Side-chain changes in a nanobody against an Acinetobacter LprI-domain protein

The target was a lysozyme inhibitor LprI N-terminal domain-containing protein from Acinetobacter.

Target sequence: MLFLSISHAGNINNFRENYVNLSDAYFKSLDDQIQFEYGLKGKEKSNLEQLEAKQKECLVEKSKMNLHQLIIDRYSAYQRYMQDTDEIIQTKNEFKLNQNTAQEHYLALKNELKKTQFSC

Starting nanobody, numbered sequentially along the chain: ELQLVESGGGLVQAGGSLTVSCAASGFGSRYYIVGWSRQAPGKERELVAAILPKGGILYADTVKGRFTISRDNAKNTLYLQMNSLKPEDTAMYYCAKKHPMRPDNIVYWGQGTQVTVSG

Modelled complex:
Amino acid sequence: MLFLSISHAGNINNFRENYVNLSDAYFKSLDDQIQFEYGLKGKEKSNLEQLEAKQKECLVEKSKMNLHQLIIDRYSAYQRYMQDTDEIIQTKNEFKLNQNTAQEHYLALKNELKKTQFSC
Amino acid sequence: ELQLVESGGGLVQAGGSLTVSCAASGFGSRYYIVGWSRQAPGKERELVAAILPKGGILYADTVKGRFTISRDNAKNTLYLQMNSLKPEDTAMYYCAKKHPMRPDNIVYWGQGTQVTVSG
Repeated sequence: MLFLSISHAGNINNFRENYVNLSDAYFKSLDDQIQFEYGLKGKEKSNLEQLEAKQKECLVEKSKMNLHQLIIDRYSAYQRYMQDTDEIIQTKNEFKLNQNTAQEHYLALKNELKKTQFSC
Repeated sequence: ELQLVESGGGLVQAGGSLTVSCAASGFGSRYYIVGWSRQAPGKERELVAAILPKGGILYADTVKGRFTISRDNAKNTLYLQMNSLKPEDTAMYYCAKKHPMRPDNIVYWGQGTQVTVSG
């Protein structure tokens, strides 16, 4: 019955790999946004810097959406993955509400930027 | 239950060096934003240094080149090495962490450690 053990390990390992990849993309986009904004603190942004700031925000929303969609689609696996952490686990419905907000922000930013050099 | 505990503060002469540290039992994952802030009497709390989740580092302009933030994940400890100290660095130093994925935006603060620079 070795095959049953392999099947369960494969399911959680597939979620883990996808979760790590998507969370890393989200945190990289967040690090980039924070560093960009901190480098400009105390200064008025030029027009190009305003567009670049919006692109950074768009990439944060895009990566957040991708991560949240995985969590929504695989919520039981997410719960199992997070059970050994000290994190408070949001409900599936809370993720759905947050996903709707992120989608609206992303689409607005994407539309605003679509004919610029800062498209996302 | 997570608590942040600073240590290493004290009295030091201008031009001297001091390291403060922050430890927490069960200090969280590397995905936290972690850092140091300080507050001098009669002044607002200000950011001193931070480490971002993917390793970006921020410093206040007033401390660049003199202070170094670092983290030892094996010890769940955050450090601030302070060199070339000035009387203007005198303040209560607080460590903090924030999880950027939490919707409540709560910052967890320690109780602080006093750094006093004389001369």

Nothing was measured at the bench, and every structure and every effect on binding was a computed prediction.

The first round changed P to A at position 100, in the binder's CDR3, and in the prediction this appeared to boost binding. The proline had rested against target F27 and L30, whereas the alanine made a backbone hydrogen bond to target Y26. Proline's ring restricts the backbone, so a small residue without that restraint probably let the loop settle more comfortably against the helix. This variant became the template, the design on which further mutations were made.

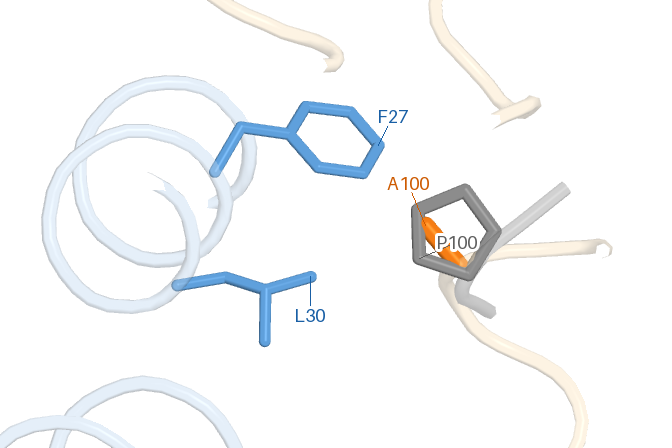
P to A at binder position 100 beside target F27 and L30, with the old side chain gray, the new one orange and target residues blue. Each close-up shows one of several predicted models, with close polar atoms joined by dashes; the text follows the consensus of the predictions, so the two can differ.

With S to R at position 29, in CDR1, the binder was predicted to hold the target less tightly. The serine had formed a hydrogen bond with target E87, while the arginine lay against target T85. An arginine near a glutamate might suggest a salt bridge, but none appeared, and the long side chain may simply have been a poor fit here. The template kept S29.

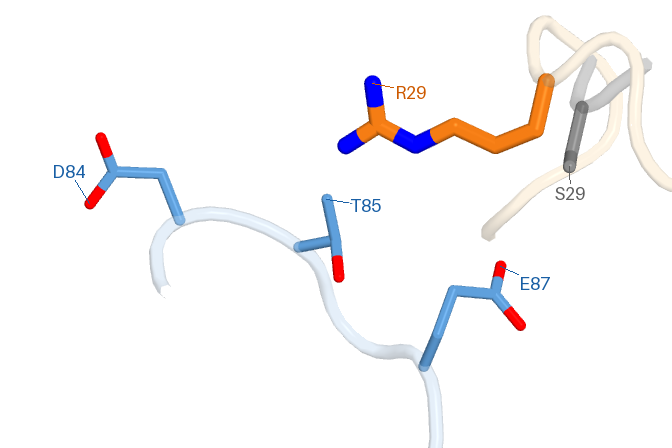
S to R at binder position 29, with target D84, T85 and E87.

The next mutation was P to S at position 103, in CDR3, and predicted binding improved. Proline had only grazed target Q90 and N98, but serine made a hydrogen bond to N98. A hydroxyl can pair with an asparagine's amide as a proline ring cannot, which may have helped in this template. S103 was carried forward.

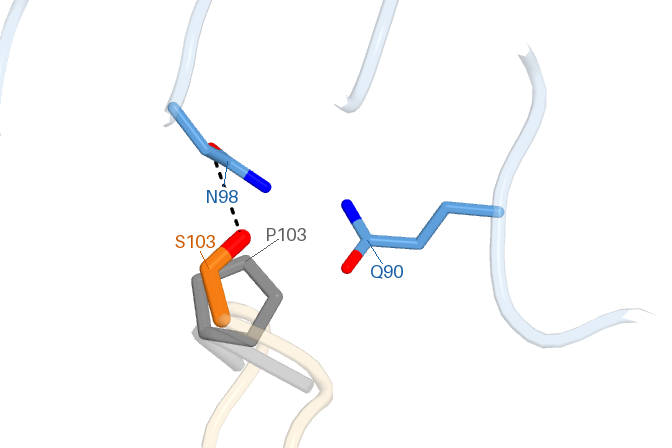
P to S at binder position 103, with target Q90 and N98.

The variant with R to H at position 102, also in CDR3, performed worse than the template in the calculation. Arginine had made only marginal contact with target Q90. Histidine packed against that residue and formed a hydrogen bond to the backbone of target I88, so the contacts did not explain the decline. R102 stayed.

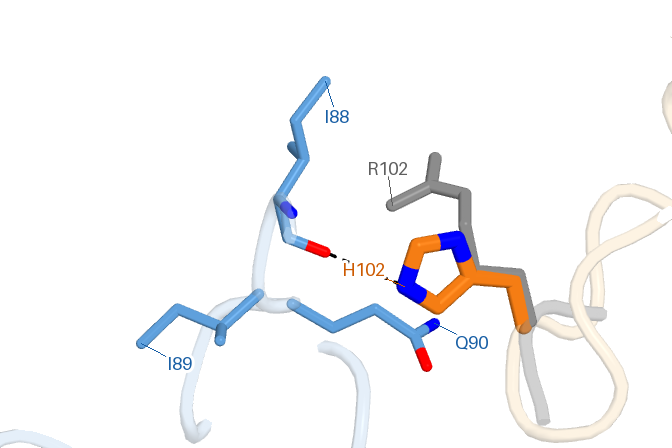
R to H at binder position 102, with target I88, I89 and Q90.

Changing Y to N at position 32, in CDR1, was expected to lower affinity sharply. The tyrosine had just brushed target E87, and the asparagine found no lasting contact. Elsewhere, binder S103 lost its hydrogen bond to target N98. So large an effect from so peripheral a contact suggested that the aromatic ring supported the binder's own loops. The template retained Y32.

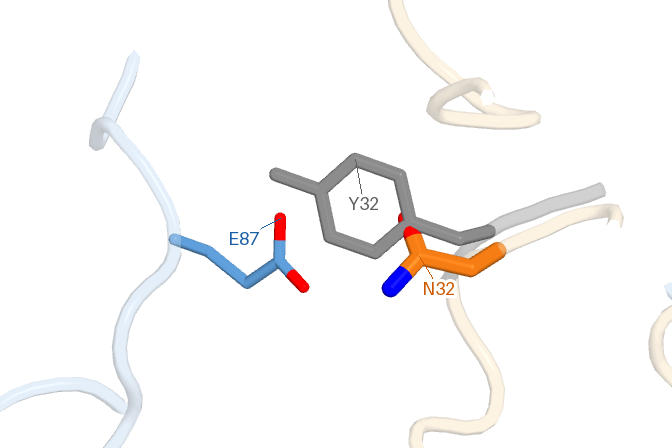
Y to N at binder position 32, with target E87.

In the prediction, A to L at position 100 appeared to compromise binding severely. Like alanine, leucine made the backbone hydrogen bond to target Y26 and touched target F27. The differences lay elsewhere: binder P53 gained contact with target D31, binder M101 gained a backbone hydrogen bond to target Q90, and binder S103 lost its bond to target N98. The larger, branched side chain had probably shifted CDR3 into a less favorable position. A100 remained.

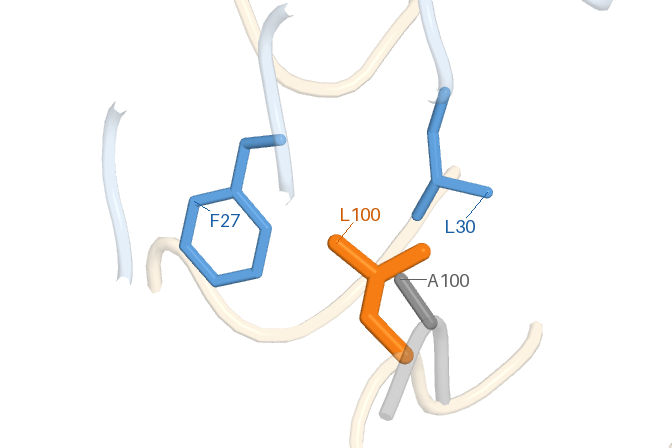
A to L at binder position 100, with target F27 and L30.

With K to Q at position 54, in CDR2, the modelled binder held the target less tightly. Glutamine preserved the lysine's packing against target F27, K28 and D31 and its backbone hydrogen bond to D31, but the salt bridge to target D24 was gone. The likely cost was the removal of a positive charge from an acidic stretch of helix. The template kept K54.

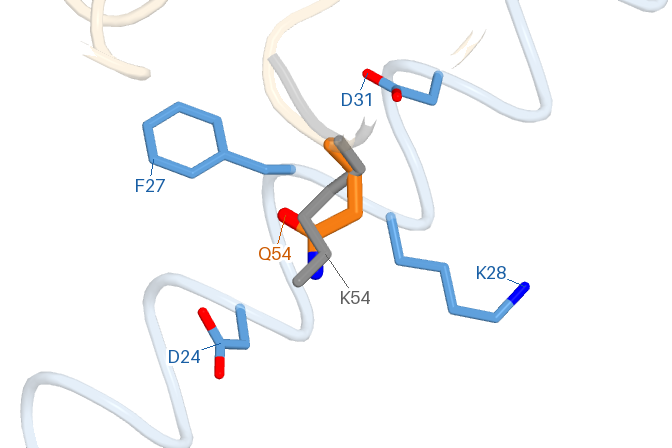
K to Q at binder position 54, with target D24, F27, K28 and D31.

The following round tested M to L at position 101, in CDR3, and predicted binding worsened. Methionine had lain against target Y26, F27 and L67. Leucine kept Y26 and L67 but missed F27, and binder Y31 lost its hydrogen bond to target Y19. Although both side chains are hydrophobic, the longer, unbranched methionine seemed better able to follow this surface. M101 was retained.

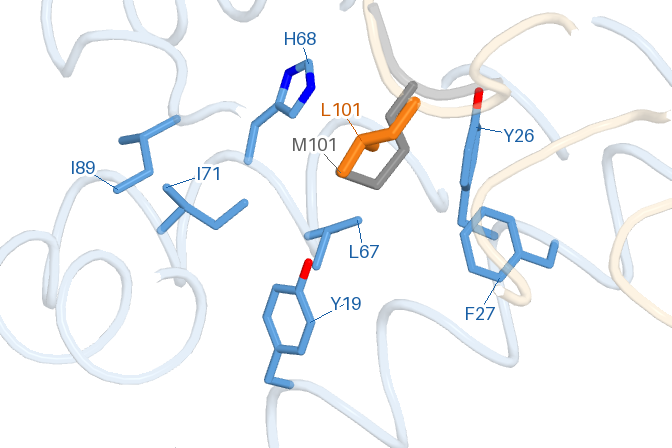
M to L at binder position 101, with target residues including Y19, Y26, F27 and L67.

The variant with R to D at position 30, in CDR1, was computed to perform far worse than the template. Arginine had supplied a hydrogen bond to target S23, a salt bridge to target D24 and packing against target F27. The aspartate variant could not be placed reliably, so its contacts were unknown. A short, negative side chain would plausibly forfeit the arginine's reach and be repelled by D24. R30 stayed.

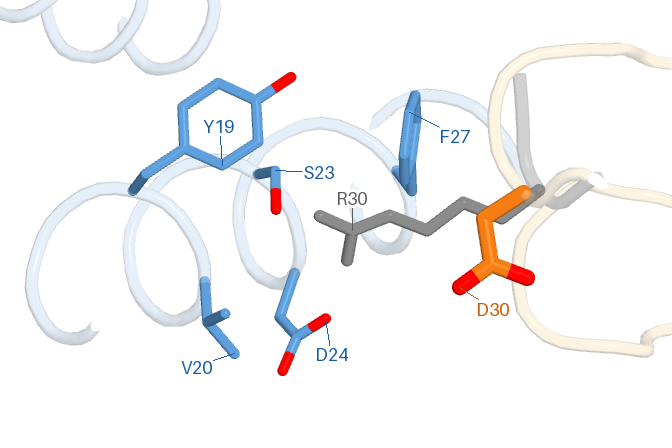
R to D at binder position 30, with target residues including S23, D24 and F27.

Changing A to M at position 100 was expected to lower affinity. Methionine kept the backbone hydrogen bond to target Y26 but leaned on target L30 in place of F27, and binder S103 again lost its bond to target N98. The penalty was milder than with leucine, perhaps because methionine bends more easily, but both results pointed to limited room. The template kept A100.

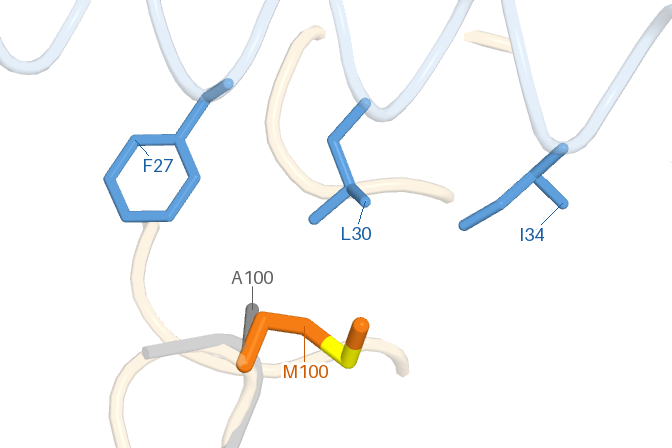
A to M at binder position 100, with target F27, L30 and I34.

As modelled, G to T at position 55, in CDR2, appeared to compromise binding. Both residues made a backbone hydrogen bond to target D31, and binder K54 even gained packing against target D24, so the contacts offered no clear cause. One possibility was that the loop needed a backbone shape easy for glycine and strained for the branched threonine. G55 remained.

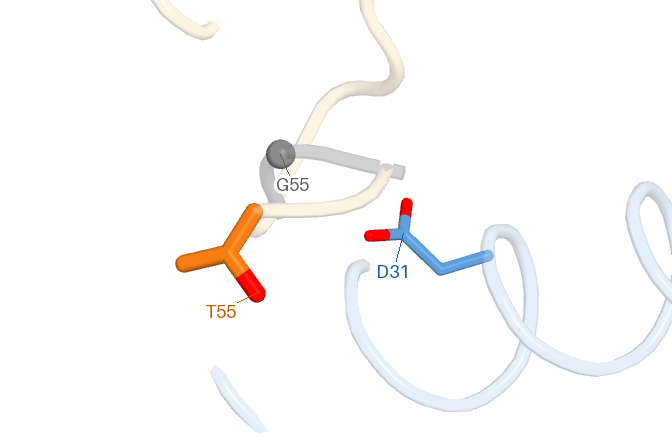
G to T at binder position 55, with target D31.

With P to L at position 53, in CDR2, the binder was predicted to grip the target more tightly. Proline had touched target F27, and leucine kept that contact while reaching target L30 and making a backbone hydrogen bond to target D31. Backbone hydrogen bonds were lost from binder G55 and G56 to target D31, and from binder A100 to target Y26. Fuller coverage of the hydrophobic patch, together with the new bond, apparently outweighed those losses. L53 joined the template.

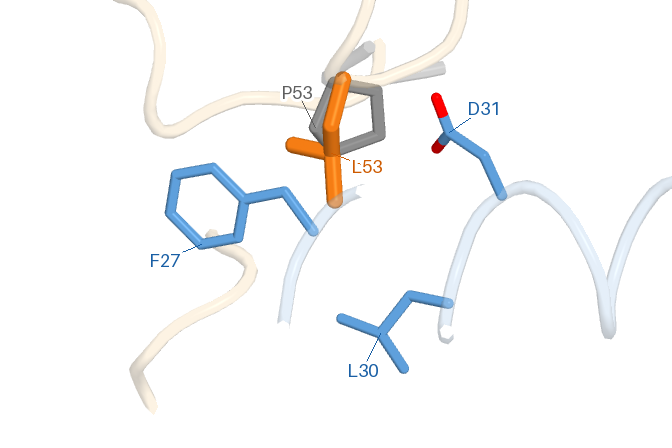
P to L at binder position 53, with target F27, L30 and D31.

Next came K to R at position 54, and predicted binding held steady. Arginine still lay against target F27 and K28 and kept the backbone hydrogen bond to target D31, though it lost the packing on D31 and the salt bridge to target D24. Binder Y31 gained contact with target M82. Set beside the glutamine result, this suggested that positive charge mattered more than that particular salt bridge, although the added contact may also have compensated. K54 was retained.

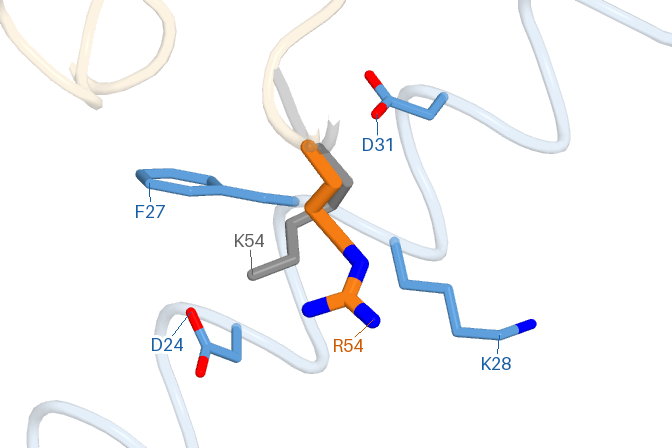
K to R at binder position 54, with target D24, F27, K28 and D31.

The variant with S to G at position 29 performed on par with the template in the calculation. In this template the serine only skimmed target E87, and glycine had no stable contact, while binder Y59 gained a backbone hydrogen bond to target Y38. The hydroxyl thus seemed dispensable, which implied that arginine's earlier penalty came from its bulk or charge. The template kept S29.

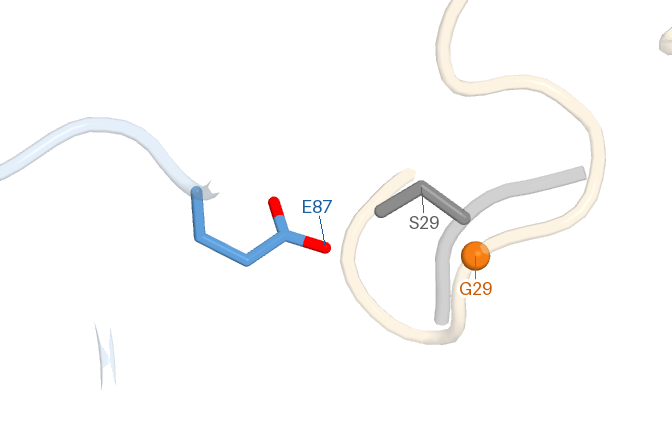
S to G at binder position 29, with target E87.

Changing S to P at position 103, a return to the starting residue, was expected to leave affinity intact. Proline rested against target N98 where serine had made a hydrogen bond. Meanwhile binder H99 gained a hydrogen bond to target E87, and binder A100 recovered its backbone bond to target Y26. These gains may have offset the loss, and serine's earlier advantage seemed to depend on the rest of the binder, which now included L53. S103 stayed.

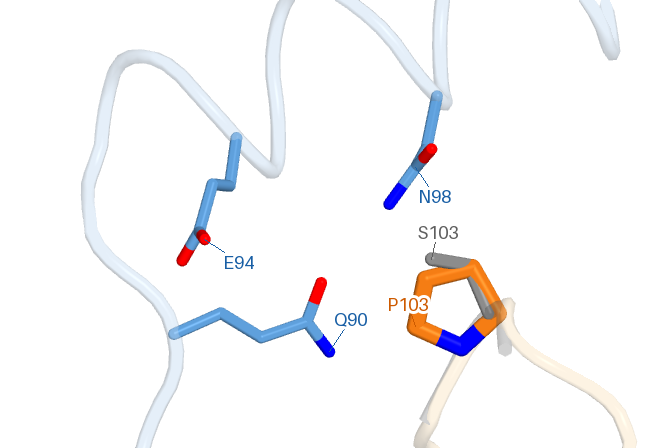
S to P at binder position 103, with target Q90, E94 and N98.

In the prediction, I to L at position 33, in CDR1, appeared to be neutral. Isoleucine had scarcely reached target I34, whereas leucine packed against it. Closer contact from a side chain of the same size and character was apparently too small a change to matter, and the template kept I33.

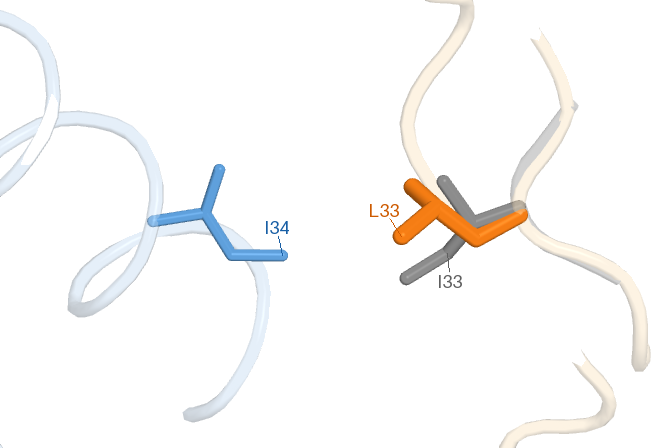
I to L at binder position 33, with target I34.

The best design overall combined P to L at position 53, P to A at position 100 and P to S at position 103. It was predicted to bind far better than the starting nanobody, and its interface was modelled with confidence.

Final sequence: ELQLVESGGGLVQAGGSLTVSCAASGFGSRYYIVGWSRQAPGKERELVAAILLKGGILYADTVKGRFTISRDNAKNTLYLQMNSLKPEDTAMYYCAKKHAMRSDNIVYWGQGTQVTVSG

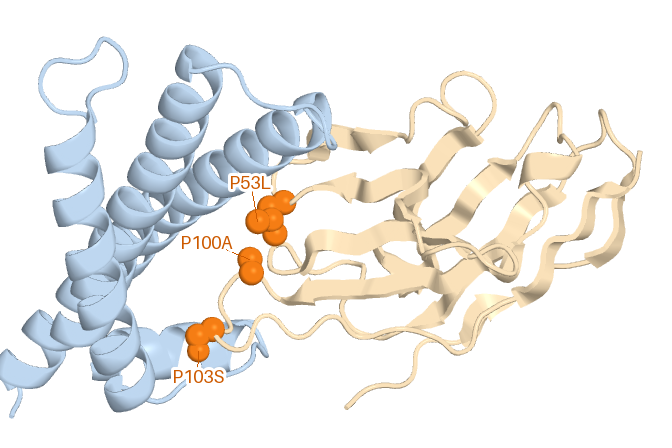
The whole final complex, with the target pale blue, the binder pale orange and the side chains that differ from the start shown as orange spheres.

Taken together, the predictions favored a binder that surrounded target F27, which was contacted by binder R30, Y31, L53, K54, A100 and M101. On the hydrophobic part of that helix, around target Y26, F27 and L30, they preferred leucine over proline at binder position 53, a small alanine at 100 and a flexible methionine at 101. Near the acidic target residues D24 and D31, they preferred positive charge, with arginine at binder position 30 and either lysine or arginine at 54. Binder L47, L52 and L58 extended the interface toward target I34, Q35 and Y38, although these positions were never varied.

The predictions also favored keeping binder Y32 and G55, probably for loop shape. They tolerated serine or glycine at 29, isoleucine or leucine at 33 and, in the final template, serine or proline at 103. The changes most to be avoided were an acidic residue at 30, loss of the aromatic ring at 32 and added bulk at 100, especially leucine. Arginine at 29, glutamine at 54, threonine at 55, leucine at 101 and histidine at 102 also weakened predicted binding.